# Designing a minibinder against cyclic pyranopterin monophosphate synthase

The starting design was a helical minibinder of 76 residues, modelled with its first two helices against cyclic pyranopterin monophosphate synthase from Aspergillaceae. All structures and outcomes here were computational predictions, untested by experiment.

Target sequence: MTQITEKPETKRVATAACTVSFSNARPWEILREGQTTHKGDVFSVARIAGIMAAKRTPDIVPLCHPGIGITGVEVSVELVEPAQNRDHGGMHVVASVSCFGRTGVEMEAMTATIGAALTVYDMLKAVDKGMVIESVRLLEKQGGKSGHWLTKGFDQMILPNPNGAFLL

Starting binder: SSERELFKILAMFATYVSKIPDKELKDRFYDFIAKLDDSDLEKASELLKKVEKAAKDGNLDIEKAEKYVKELLDKF

Predicted starting complex, target first:
Amino acid sequence: MTQITEKPETKRVATAACTVSFSNARPWEILREGQTTHKGDVFSVARIAGIMAAKRTPDIVPLCHPGIGITGVEVSVELVEPAQNRDHGGMHVVASVSCFGRTGVEMEAMTATIGAALTVYDMLKAVDKGMVIESVRLLEKQGGKSGHWLTKGFDQMILPNPNGAFLL
Amino acid sequence: SSERELFKILAMFATYVSKIPDKELKDRFYDFIAKLDDSDLEKASELLKKVEKAAKDGNLDIEKAEKYVKELLDKF
Repeated sequence: MTQITEKPETKRVATAACTVSFSNARPWEILREGQTTHKGDVFSVARIAGIMAAKRTPDIVPLCHPGIGITGVEVSVELVEPAQNRDHGGMHVVASVSCFGRTGVEMEAMTATIGAALTVYDMLKAVDKGMVIESVRLLEKQGGKSGHWLTKGFDQMILPNPNGAFLL
Repeated sequence: SSERELFKILAMFATYVSKIPDKELKDRFYDFIAKLDDSDLEKASELLKKVEKAAKDGNLDIEKAEKYVKELLDKF
């Protein structure tokens, strides 16, 4: 007997993030100039890939519950400027997944960031094979019996929006 | 599989959608994609193949991309 049938259907939200760090100057130069690759616009294609990955989570994480009623997926892919701890910049990926259901969507949010990040890598690998996908983590979850959870330092984060706001 | 081909068309189409100046229309497109299921993707296949043909023929500009997005959204 599964415990899920005794839980109320509620709104549940999870937010995850990761970073793609560039290993040379070419990816950042291409992206800051607004150039597309021959495979297309990196930002929009990675956003689509992340949305699709969230929906395919049970195919990757076999013990995850299939058929979650996802009601929304937001994926943001934003450029990160070069800095002391990231010499060539990178891209921040943030994904929020919502559902109305009996189980949380943490794994869907995590999978969305990974799918988007893999797509960033694929589209830029011709100029940078040394990119690193790193810091895959849950930032926030809401709903269900476990309630609201936030990662340490969440209050100080600036969440991205579709118009390119500051990134984590 | 044919599902994979439809997703490839959708990803290619997203490049053109990104250039649409109407922010609300773009937001509706991404919301539609987030809610799309396998049945809906199959229903959209005829339109997505028209989009692919237009792109291959060099006939997919921003104006046509807007038209195709509206047509896709109206279907659902």

On the binder's first helix, Phe7 rested on target Met52, Ala14 on target Ser44, and Thr15 on the target's Gly40–Asp41 loop. On the second, Tyr30 lay against target Arg47 and Ile48, Ile33 against Ile48, and Ala34 against Val73. The backbone of binder residues 33, 34 and 36 hydrogen-bonded to target Lys55, while binder Glu3 and Asp38 formed salt bridges with target Arg56.

Each round made several swaps in the parent sequence, meaning the best binder so far.

## Round 1

Tyrosine 30 to aspartate, alanine 34 to glutamine and aspartate 38 to glutamate gave what looked like a far worse binder in the prediction. Asp30 formed a salt bridge with target Arg47 but gave up the ring's packing on Ile48. Gln34 left target Val73 and Lys55 for Arg47, Glu38 lost the bridge to Arg56, and binder Ala14 came off Ser44. One new charge pair apparently could not repay these losses.

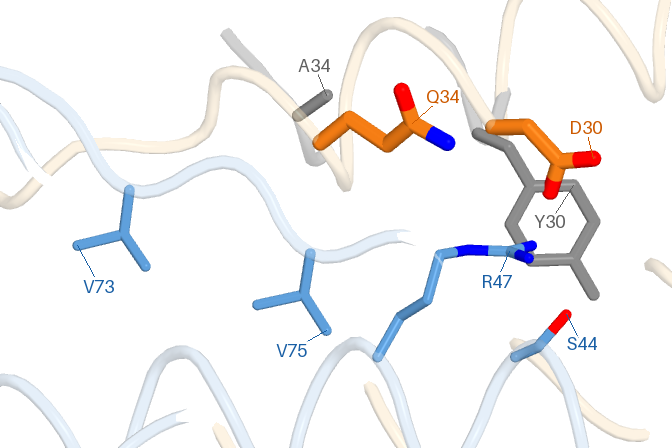
Tyrosine 30 to aspartate and alanine 34 to glutamine near target Ser44, Arg47 and Val73, with the old binder laid onto the new pose (old side chains gray, new orange, target blue). Throughout, dashed lines are the polar contacts of just the one model drawn; the text goes by what most predictions agree on, which may be fewer bonds.

## Round 2

Here lysine 26 to serine and valine 69 to isoleucine kept predicted binding about steady. Neither position, in the second and fourth helices respectively, made lasting contact with the target before or after, which probably explained the tolerance. The swaps were not kept.

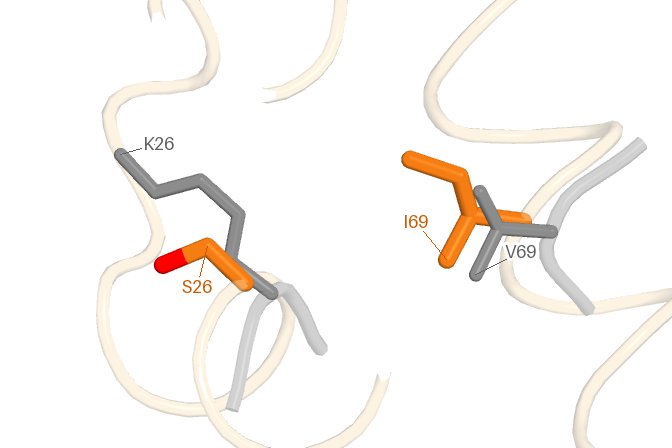
Lysine 26 to serine and valine 69 to isoleucine, with no target residue near enough to draw.

## Round 3

Alanine 14 to serine with threonine 15 to methionine was expected to leave the binder far less able to bind. Ser14 touched target Ile48 but lost alanine's packing and backbone hydrogen bond at Ser44. Met15 reached target Val45 but, lacking a hydroxyl, dropped the hydrogen bond to Asp41's backbone. Those polar anchors may have mattered more than the added packing, and both swaps were discarded.

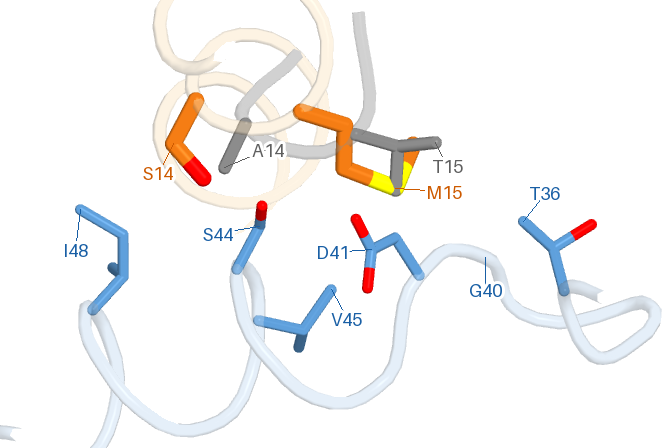
Alanine 14 to serine and threonine 15 to methionine near target Asp41, Ser44, Val45 and Ile48.

## Round 4

Grafting alanine 14 to lysine and serine 18 to methionine onto the parent sequence greatly loosened its predicted grip. No reliable binding arrangement emerged. Ala14 had sat directly on target Ser44, and Ser18 had grazed Asp41 and Ser44, so two long side chains may have crowded this close approach.

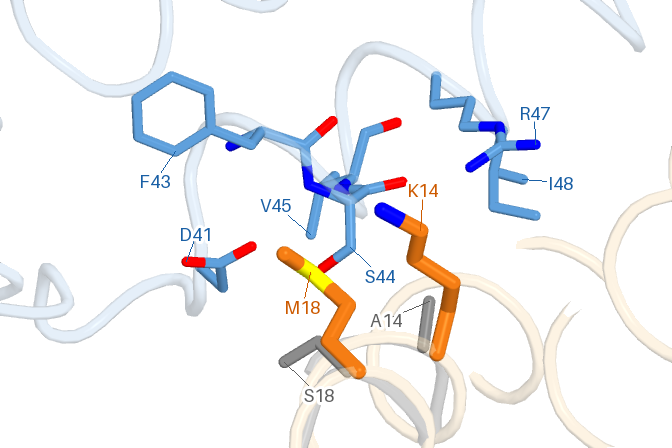
Alanine 14 to lysine and serine 18 to methionine, laid onto the earlier pose near target Asp41, Ser44 and Arg47.

## Round 5

The variant carrying phenylalanine 29 to tryptophan and isoleucine 33 to aspartate was predicted to bind far less tightly, and could not be placed with confidence. Phe29 had only brushed target Ile48, whereas Ile33 had packed against it. Burying a carboxylate on that hydrophobic surface was a plausible cost, though the larger tryptophan could have contributed.

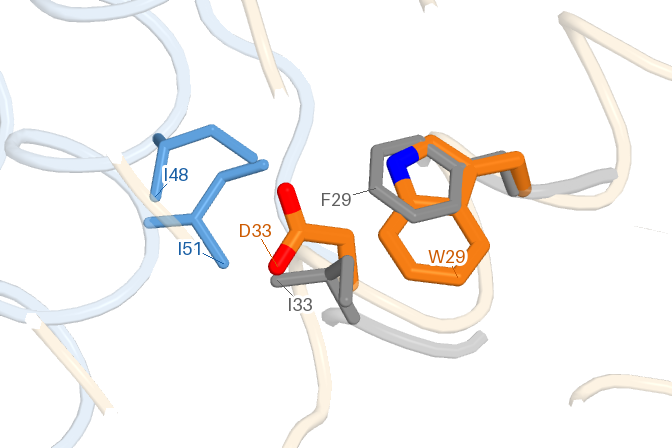
Phenylalanine 29 to tryptophan and isoleucine 33 to aspartate, laid onto the earlier pose beside target Ile48 and Ile51.

## Round 6

For alanine 11 to arginine with alanine 34 to glutamate, the computed verdict was a severely impaired binder. Its position on the target was uncertain. The alanines had faced target Val45 and Val73, respectively, nonpolar neighbours that would offer little to long, charged replacements.

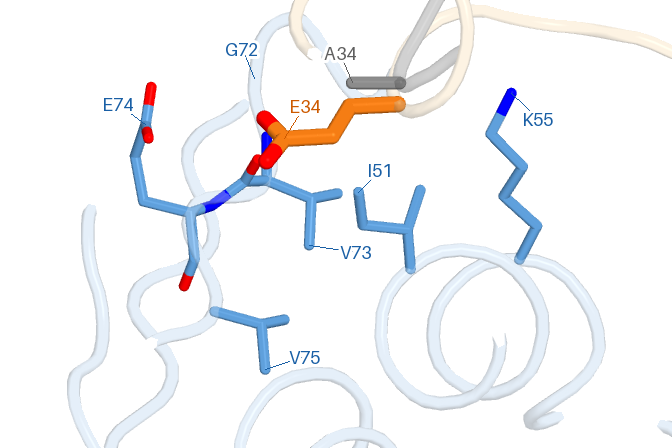
Alanine 34 to glutamate, laid onto the earlier pose near target Ile51, Lys55 and Val73.

## Round 7

Alanine 11 to tryptophan with tyrosine 30 to lysine looked like a much poorer binder in the model. No dependable pose was found. Tryptophan may have been too bulky beside target Val45, while lysine removed the ring that had covered Arg47 and Ile48. Their separate effects remained unknown.

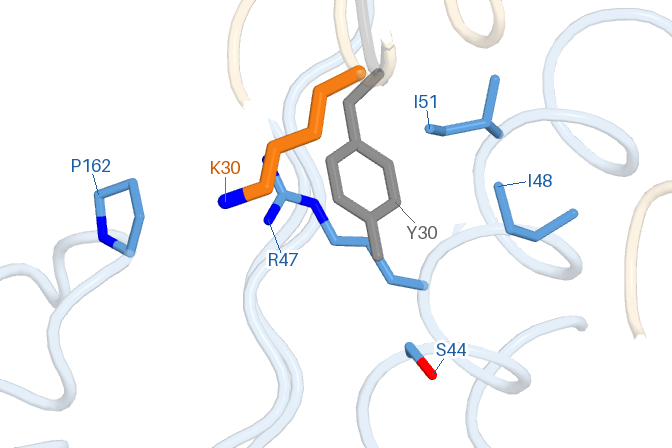
Tyrosine 30 to lysine, laid onto the earlier pose near target Arg47, Ile48 and Ile51.

## Round 8

Here phenylalanine 7 to asparagine and alanine 11 to asparagine sharply lowered predicted binding. The new contacts could not be trusted. The pair put polar amides where nonpolar side chains had faced target Met52 and Val45, and either or both might have disturbed the first helix's seating.

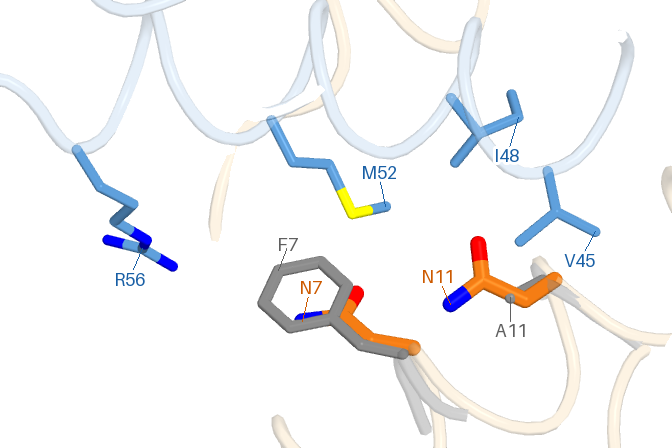
Phenylalanine 7 and alanine 11, each changed to asparagine, near target Val45, Ile48 and Met52.

## Round 9

Serine 18 to aspartate with leucine 36 to methionine was predicted to leave the binder better able to bind. Where serine had hardly touched, Asp18 hydrogen-bonded to target Ser44 and formed a salt bridge with Arg47. Met36, in the loop after the second helix, kept the backbone bond to target Lys55 and added packing on Met52.

Binder Ala11 and Lys35 also settled onto target Val45 and Thr71, although Ala14 lost its hydrogen bond and Thr15 its contact with Gly40. Either swap could have driven the gain, and both entered the parent sequence.

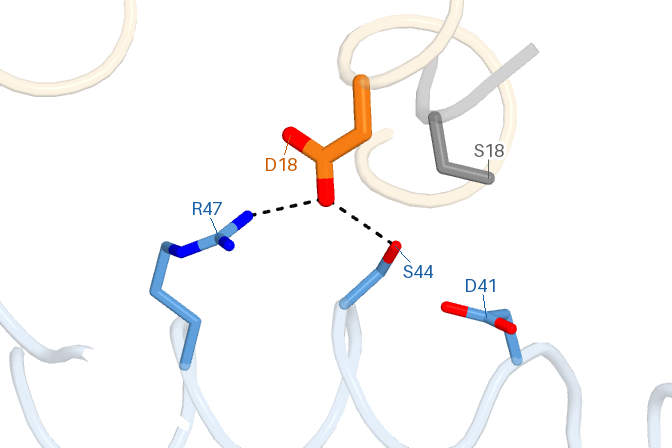
Serine 18 to aspartate beside target Asp41, Ser44 and Arg47.

## Round 10

Introducing glutamate 3 to glutamine, alanine 14 to glutamine and methionine 36 to threonine drastically weakened the modelled grip. The complex had no convincing arrangement. The swaps removed the charge paired with target Arg56, enlarged a residue seated on Ser44 and Ile48, and shortened the side chain reaching Met52. Any of these might have hurt.

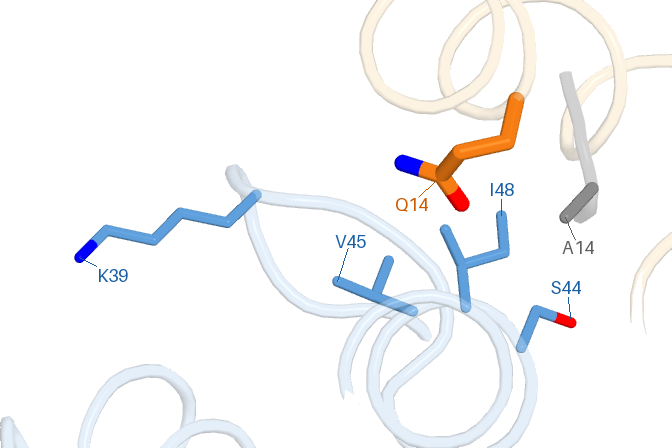
Alanine 14 to glutamine near target Ser44, Val45 and Ile48.

## Round 11

The variant with phenylalanine 7 to alanine, alanine 14 to leucine and isoleucine 33 to tryptophan was expected to bind much less tightly. It could not be positioned reliably. All three original residues had packed on target Ile48. The replacements were hydrophobic too, suggesting that shape mattered, perhaps through crowding at positions 14 and 33.

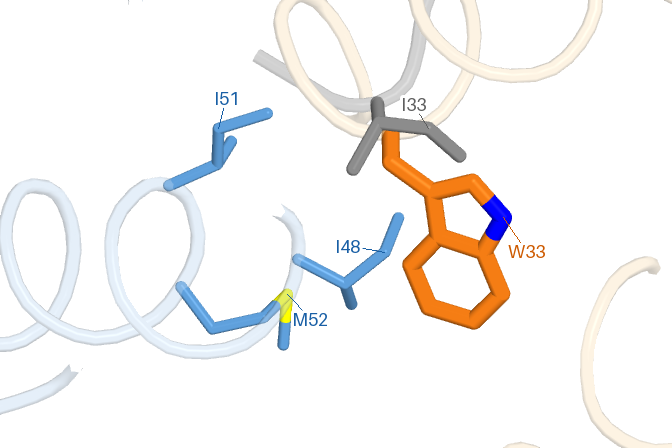
Isoleucine 33 to tryptophan near target Ile48, Ile51 and Met52.

## Round 12

For phenylalanine 7 to asparagine with tyrosine 30 to arginine, the predicted verdict was a roughly equivalent binder. Asn7 still touched target Met52, and Arg30 packed on Ile51 despite approaching the like-charged Arg47. Both lost Ile48. Binder Leu10 and Ile33 gained contact with target Met52, perhaps compensating, while Ala11 and Met36 lost packing.

Neither aromatic ring therefore seemed essential. This also cast suspicion on Asn11 in round 8, although the parent sequence had since changed. Neither swap was retained.

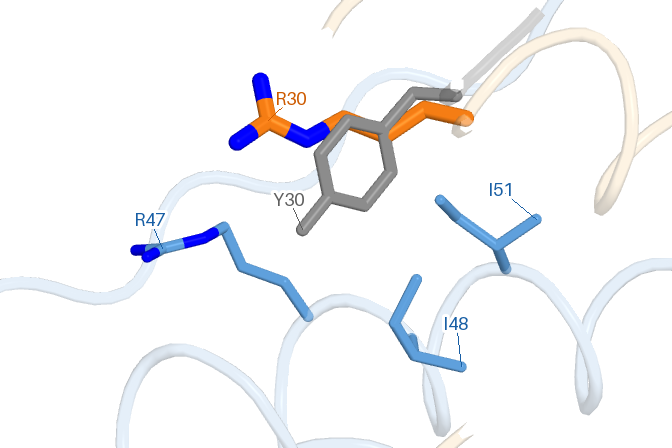
Tyrosine 30 to arginine beside target Arg47, Ile48 and Ile51.

## Round 13

Arginine 4 to histidine with isoleucine 33 to valine looked like a better binder in the prediction. Position 4 made no steady target contact in either form. Val33 kept the packing on target Ile48 and the backbone bond to Lys55, and added Ile51, while binder Ala11 slipped off Val45. The smaller branched side chain may have nested better, though its effect was not isolated. Both swaps were carried forward.

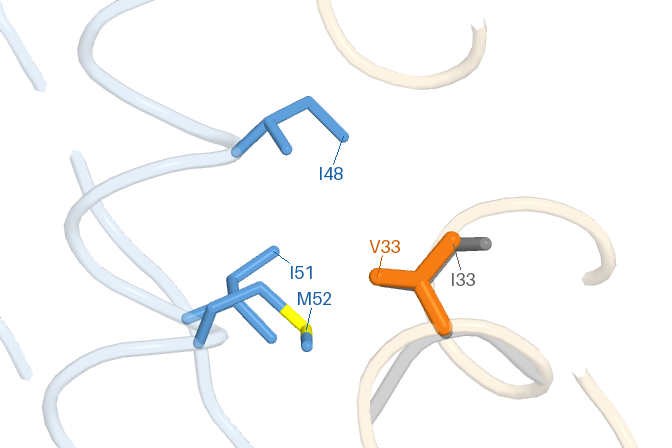
Isoleucine 33 to valine against target Ile48, Ile51 and Met52.

## Round 14

Here alanine 34 to valine and methionine 36 to glutamine left computed binding essentially level. Val34 extended its packing from target Val73 to Ile51 and Gly72 and made a backbone bond to Lys55. Gln36 kept its own backbone bond but lost Met52. Gain and loss may have cancelled, and the parent sequence stayed unchanged.

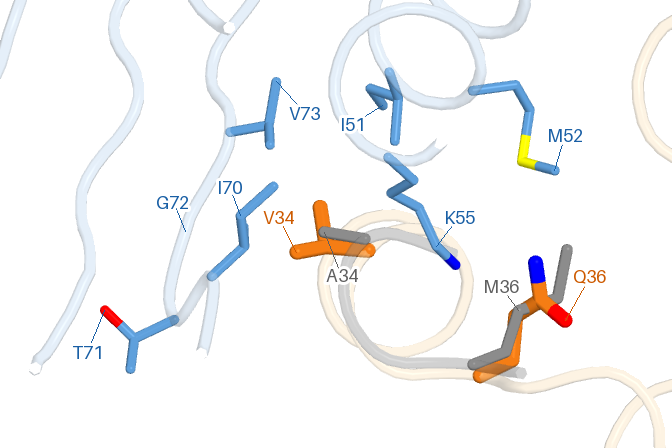
Alanine 34 to valine and methionine 36 to glutamine near target Ile51, Met52, Lys55 and Val73.

## Round 15

Phenylalanine 7 to valine, glutamate 42 to methionine and lysine 50 to arginine were expected to make the binder better able to bind. Val7 kept target Met52 but released Ile48, and binder Ala11 regained Val45. Positions 42 and 50, in the third helix, had no lasting target contact. The first helix may have seated more comfortably, but the contacts did not clearly explain the gain. All three swaps were kept.

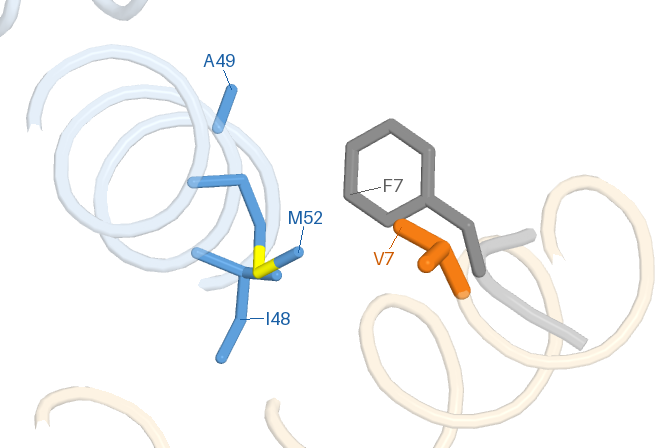
Phenylalanine 7 to valine near target Ile48, Ala49 and Met52.

## Round 16

Grafting threonine 15 to histidine, valine 33 to phenylalanine and aspartate 38 to glutamine onto the parent sequence greatly loosened its predicted hold. His15 still hydrogen-bonded to target Asp41, though no longer to its backbone, and position 38 was out of contact before and after. Phe33 added target Met52, but binder Met36 lost that contact and Ala14 lost its packing on Ser44. The larger side chains may have displaced their neighbours, and the variant was set aside.

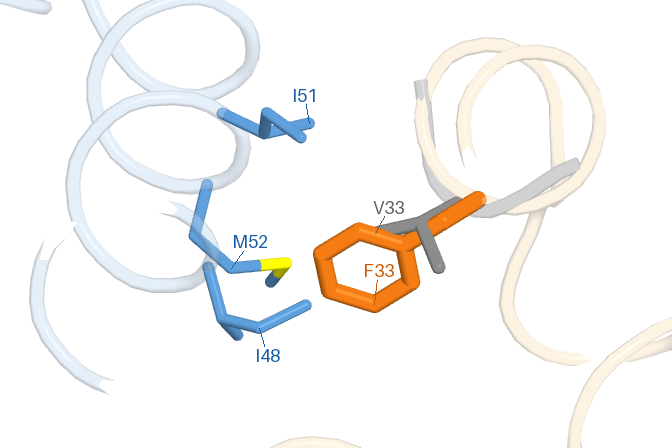
Valine 33 to phenylalanine against target Ile48, Ile51 and Met52.

## What the target favored

The best design came from round 15 and combined the swaps of rounds 9, 13 and 15. It had a confidently modelled interface and was predicted to bind far better than the start.

Final binder: SSEHELVKILAMFATYVDKIPDKELKDRFYDFVAKMDDSDLMKASELLKRVEKAAKDGNLDIEKAEKYVKELLDKF

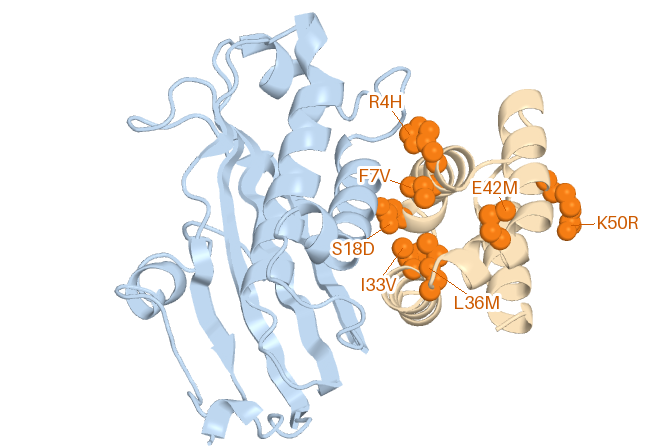
The final complex, with the target pale blue, the binder pale orange and side chains differing from the start as orange spheres.

The predictions favored compact nonpolar side chains along the target helix bearing Val45, Ile48, Ile51 and Met52: alanine at binder positions 11 and 14, and valine at 7 and 33. Alanine or valine at 34 suited target Val73. Binder Tyr30 and Met36 added packing, though each could be replaced in some combination.

Polar contacts flanked this patch. At one end, the models favored binder Thr15 bonded to the backbone of target Asp41, and binder Asp18 engaging Ser44 and Arg47 despite Asp41's nearby negative charge. At the other, the backbone of binder residues 33 and 36 held target Lys55.

The predictions argued against larger or more polar residues at binder positions 11 and 14, aromatic or charged ones at 33, long polar ones at 34, and replacing Thr15. Because swaps always came in groups, these cautions remained inferences.